Designing a minibinder against a bacterial DUF559 protein

The target was a bacterial DUF559 domain-containing protein, possibly just one domain of it. Its site spanned a helix face, the loop before it, and a neighboring strand flanked by hydrophobic residues.

Target sequence: MSTERPRALRKNPTEAERSLWKHLRLRQLEGEKLRRQQPLGRYVVDFVCLEKRLIVELDGGQHAEQVASDAERTAWLESQGFRVVRFWNHHVLNDIEAVKEAIRDALLRR

Starting 78-residue binder: QPPRRTFRLTIDEDGTFYLVIVVDGKAEVLKISKRVFKRLLRFAETGRASPSAPPYNERRLEIPDEEAERILREGEQQ

Every structure and binding outcome described here was computed, not measured.

Initially, the binder's strands lay against the target helix from Ala64 to Glu78, while a binder loop, Pro54 to Arg60, ran along target Val85 to Trp88. Each mutant was made from, and compared with, the working design, meaning the best one so far.

The mutant p.Tyr18Lys/p.Asn57Phe/p.Glu58Asp was predicted to diminish binding. Binder Tyr18 had touched target Ala64 and Val67, Asn57 had hydrogen-bonded to target Asp59 and Gln62, and Glu58 had paired with target Arg86. The mutant could not be placed reliably, so the cause remained unclear.

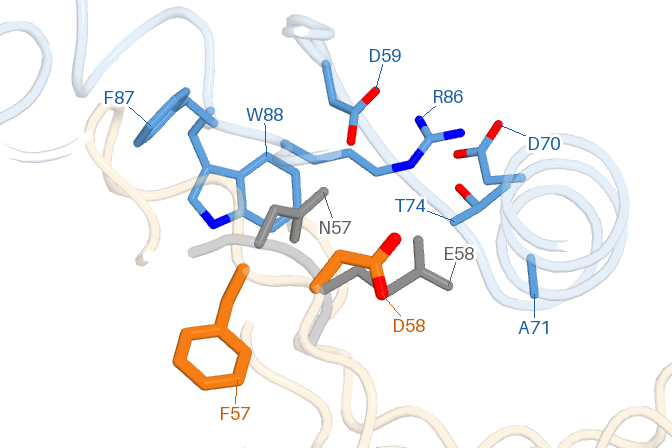
p.Asn57Phe/p.Glu58Asp laid onto the earlier pose near target Asp59, Thr74 and Arg86, with old side chains gray, new ones orange and target residues blue. Here and below, any dashes link polar atoms that lie close in one sampled model; the text goes by what most predictions agree on, which may be fewer bonds.

With p.Pro55Leu/p.Asn57Ser, the prediction was a boost in binding. Binder Pro55 had rested only on target His91. Leu55 also reached target Phe87, Ala98 and Val99, and made a backbone hydrogen bond with Trp88, plausibly using the amide hydrogen that proline lacks. Ser57 kept the bonds to target Asp59 and the Arg86 backbone. This became the working design.

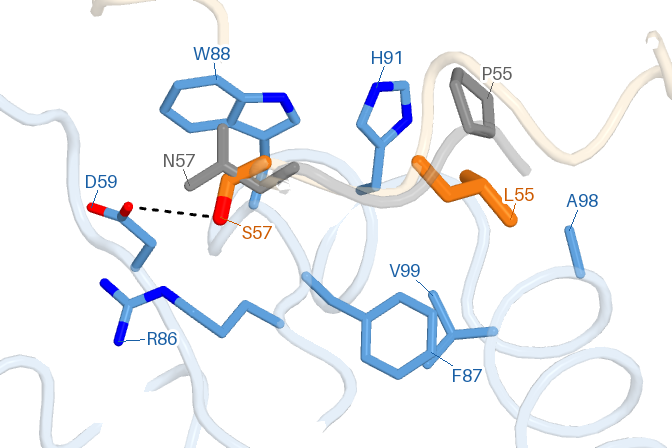
p.Pro55Leu/p.Asn57Ser with target Asp59, Phe87, Trp88 and His91.

Predicted binding diminished with p.Arg8Lys/p.Leu55His. In the binder's first strand, Lys8 kept the salt bridge to target Glu78 but left Thr74. His55 lost target Ala98 and Val99, suggesting that a polar ring suited this hydrophobic patch less than leucine did.

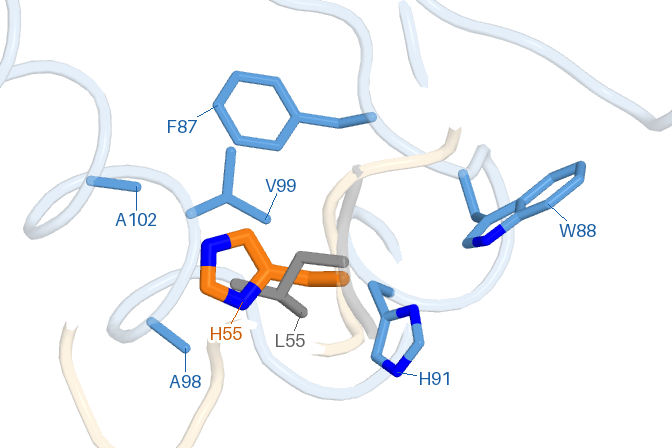
p.Leu55His with target Phe87, His91, Ala98 and Val99.

The edits p.Gly25Ala/p.Arg48Lys/p.Tyr56Arg were predicted to diminish binding sharply, and gave no dependable pose. Binder Gly25 and Arg48 had made little or no contact, whereas Tyr56 had lain against target Val85 and Phe87. Swapping that ring for a charge was therefore the likeliest cause.

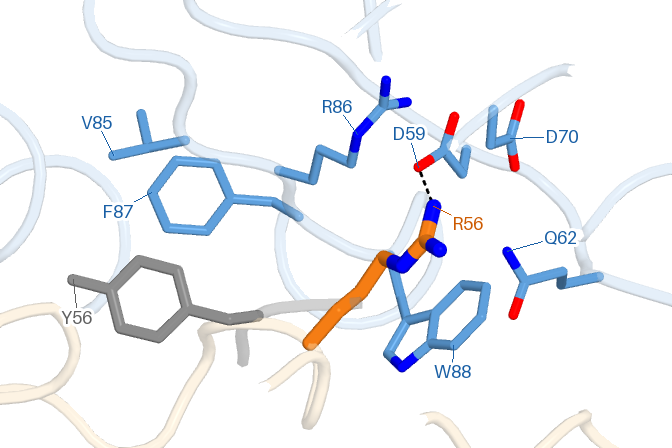
p.Tyr56Arg with target Val85, Arg86 and Phe87.

For p.Arg8Thr/p.Glu13Asp/p.Lys26Arg, predicted binding was greatly diminished, and the binder's placement was uncertain. Threonine could not replace binder Arg8's salt bridge to target Glu78, and the shortened residue 13 had been the binder's contact with target Gly61. Either could have mattered, while binder Lys26 had only grazed the target.

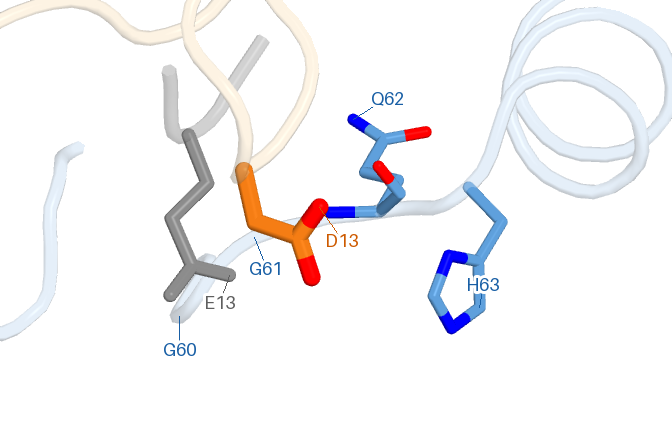
p.Glu13Asp with target Gly61, Gln62 and His63.

The mutant p.Tyr18Lys/p.Glu58Gln was predicted to leave binding about unchanged. Binder Lys18 gave up target Val67, which binder Thr10 picked up. Gln58 still touched target Arg86, but without the salt bridge or the hydrogen bond to Thr74, so those interactions seemed dispensable. The edits were not kept.

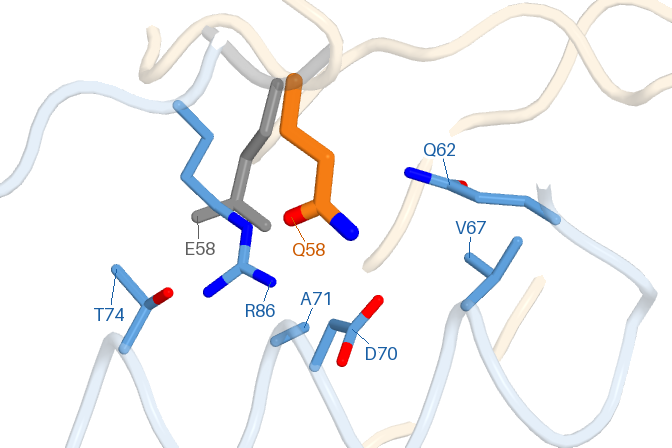
p.Glu58Gln with target Thr74 and Arg86.

Introducing p.Asp12Trp/p.Glu58Trp diminished predicted binding. Binder Trp12 spread from target Gln62 onto His63, Val67 and Trp88, and Trp58 covered target Val67, Asp70, Ala71 and Arg86. However, the hydrogen bonds from binder Thr10 to target Gln62 and from binder Leu55 to target Trp88 disappeared. The bulky rings may have pushed the binder out of position.

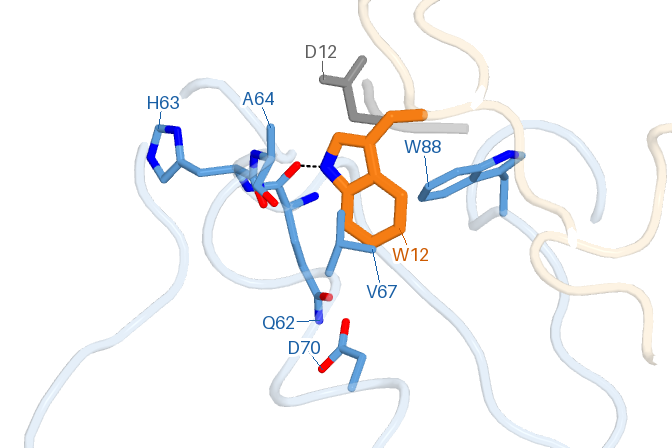
p.Asp12Trp with target Gln62, His63, Val67 and Trp88.

The combination p.Arg8Tyr/p.Asp12Ser/p.Glu58Met was predicted to boost binding greatly. Binder Tyr8 lay across target Thr74, Ala75 and Glu78, hydrogen-bonding to Glu78 and the Ala75 backbone. Met58 settled against target Asp70, Ala71 and Arg86, while Ser12 only brushed the surface. Closer packing on the helix probably outweighed the lost salt bridges, though no edit was tested alone. This became the working design.

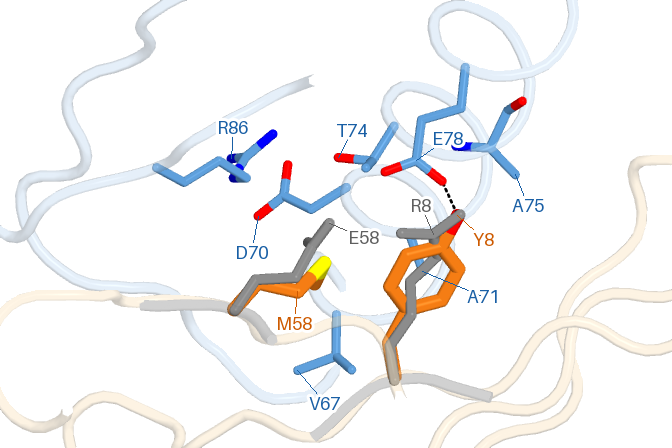
p.Arg8Tyr/p.Glu58Met with target Asp70, Ala71, Ala75, Glu78 and Arg86.

Next, p.Ser12Asp/p.Ser52Gly/p.Ser57Asn was predicted to diminish binding. Binder residues 12 and 52 stayed marginal, and Glu13 gained a hydrogen bond to target His63. But Asn57 missed serine's bond to target Asp59, and binder Leu55 slipped off target Val99. Serine perhaps fitted this loop better, although glycine could also have loosened it.

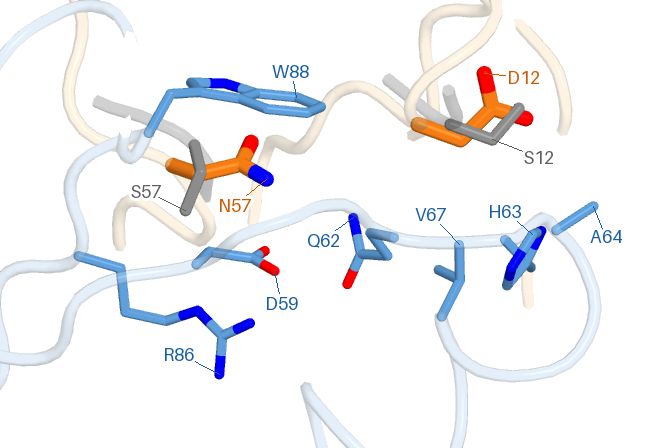
p.Ser12Asp/p.Ser57Asn with target Asp59, Gln62 and Trp88.

Binding was predicted to be much diminished by p.Tyr8Ala/p.Tyr56Gln. Binder Ala8 no longer held the target helix, and Gln56 kept target Val85 and Phe87 but lost Ala102. Binder Met58 also left target Asp70 and Arg86, suggesting that one or both tyrosines had steadied the wider interface.

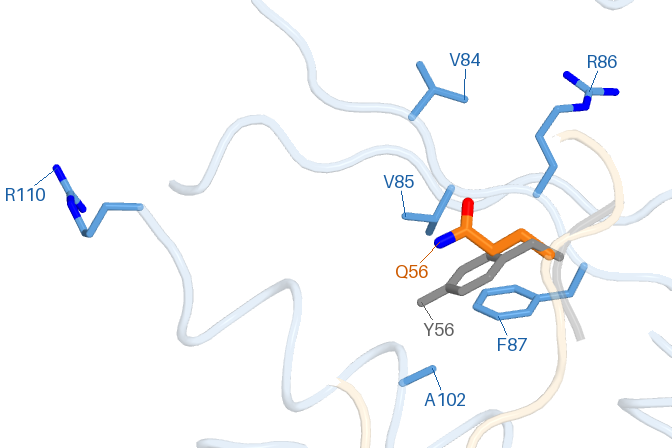
p.Tyr56Gln with target Val85, Phe87 and Ala102.

In p.Tyr8Trp/p.Val29Ile/p.Leu55Ile, predicted binding diminished steeply. Binder Trp8 covered the same residues as tyrosine but made none of its hydrogen bonds. Ile55 lost target Val99, while Ile29, in the third strand, kept target Val67 and Ala68. Tyrosine's hydroxyl, leucine's shape or both seemed important.

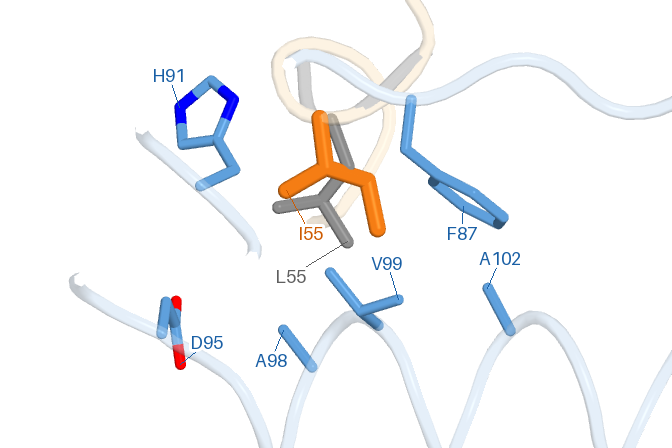
p.Leu55Ile with target Phe87, Ala98 and Val99.

The mutant p.Pro54Ile/p.Leu55Tyr/p.Ser57Met was predicted to diminish binding substantially, and its pose was unreliable. Binder Pro54 had been peripheral, but Leu55 had sat against target Phe87 and Val99, and Ser57 had bonded to target Asp59. Larger side chains may have crowded the loop, and methionine offered no hydroxyl.

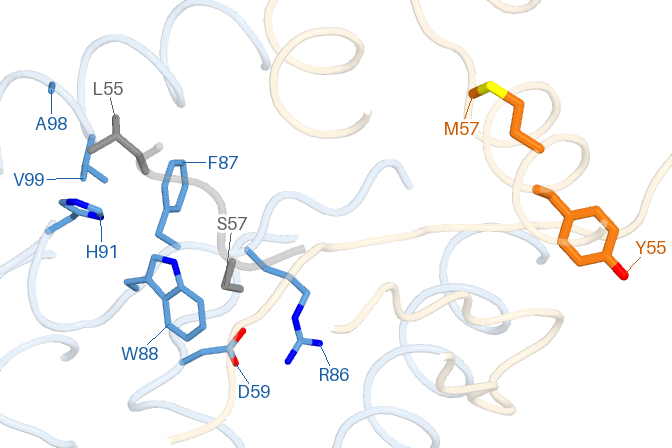
p.Leu55Tyr/p.Ser57Met laid onto the earlier pose near target Asp59, Phe87 and His91.

With p.Val22Phe/p.Ala27Arg/p.Leu55Val, predicted binding was heavily diminished. Binder Phe22 traded target Ala75 for Glu72, and Arg27 replaced a backbone hydrogen bond to Glu72 with a salt bridge. Val55 kept leucine's packing partners but lost the backbone bond to target Trp88, and binder Tyr8 lost its bond to Ala75. The new charge pair apparently could not compensate.

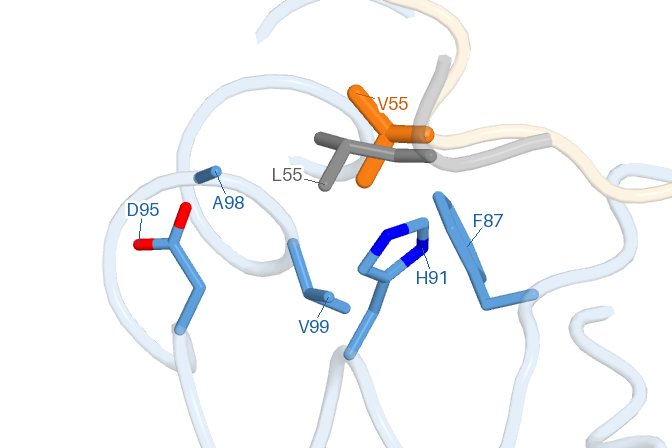
p.Leu55Val with target Phe87, His91, Ala98 and Val99.

The edits p.Glu13Ser/p.Val20Met/p.Met58Ile diminished predicted binding. Binder Met20 added target Val67 to its Ala71 contact, but Ser13 lost target Gly61 and the backbone bond with Gln62. Ile58 touched only target Arg86, perhaps because its shorter, branched chain could not reach Asp70 and Ala71.

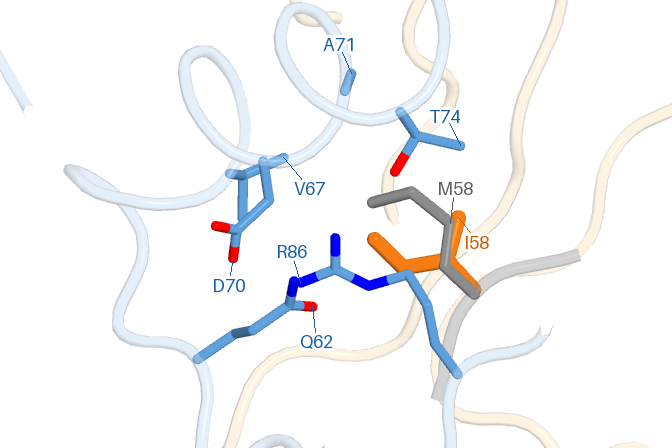
p.Met58Ile with target Asp70, Ala71 and Arg86.

The prediction for p.Val29Arg/p.Leu55Val/p.Ser57Leu was far diminished binding. Binder Arg29 bonded to the target Ala64 backbone but left Ala68, and Tyr56 gained a bond to the target Ala102 backbone. Meanwhile Val55 retained only target Phe87, and Leu57 could not hydrogen-bond to target Asp59. The weakened loop probably outweighed the gains.

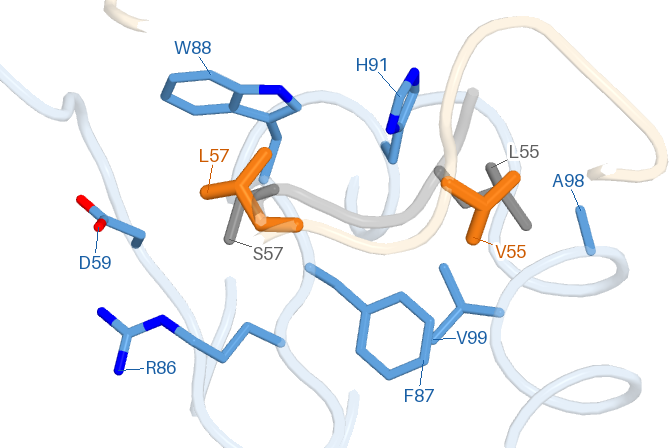
p.Leu55Val/p.Ser57Leu with target Asp59, Phe87 and Trp88.

The mutant p.Ser12Asn/p.Pro54Leu/p.Tyr56Lys was predicted to diminish binding. Binder Asn12 bonded to the target Gln62 backbone, but Thr10 and Glu13 lost their own bonds to that residue. Leu54 made no lasting contact, Lys56 fell short of target Ala102, and Leu55 left target Val99. A charged chain seemed a poor substitute for tyrosine's ring.

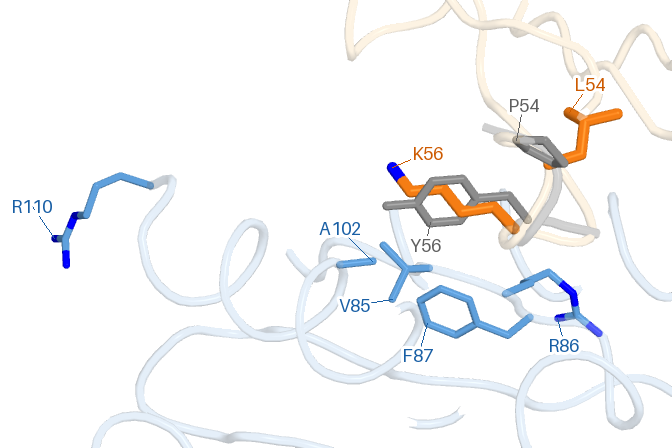
p.Pro54Leu/p.Tyr56Lys with target Val85, Phe87 and Ala102.

The best design overall carried p.Arg8Tyr/p.Asp12Ser/p.Pro55Leu/p.Asn57Ser/p.Glu58Met. It was predicted to boost binding greatly over the start, with a confidently modelled interface.

Final binder: QPPRRTFYLTISEDGTFYLVIVVDGKAEVLKISKRVFKRLLRFAETGRASPSAPLYSMRRLEIPDEEAERILREGEQQ

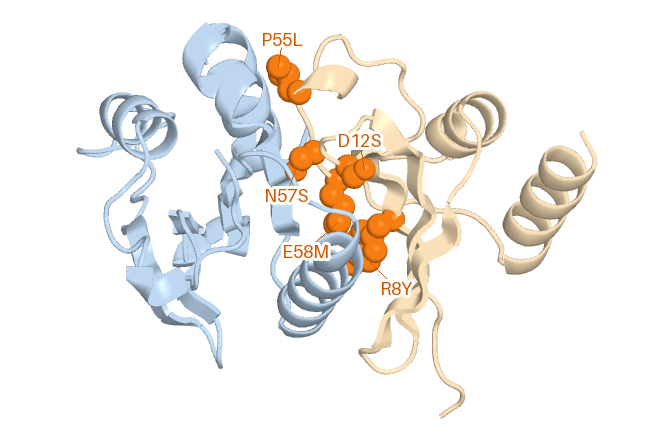
The whole final complex, target pale blue and binder pale orange, with side chains that differ from the start as orange spheres.

Because edits always came in groups, the preferences at individual positions remained inferences. In the binder's loop, the predictions favored leucine at 55 for the target patch of Phe87, His91, Ala98 and Val99, and tyrosine at 56 against Val85, Phe87 and Ala102. They favored a small hydrogen-bonding serine at 57 beside target Asp59, and a flexible methionine at 58 between target Ala71 and Arg86.

On the binder's strands, they favored tyrosine at 8, which both packed and hydrogen-bonded near target Ala75 and Glu78, a small residue at 12, and compact hydrophobic residues at 20, 22, 27 and 29 against the helix. Binder Thr10 and Glu13 held target Gln62.

The predictions argued against beta-branched or aromatic residues at binder position 55, polar or charged replacements for Tyr56, and large hydrophobic residues at 57. They also disfavored added bulk or charge that came at the cost of backbone hydrogen bonds to the target.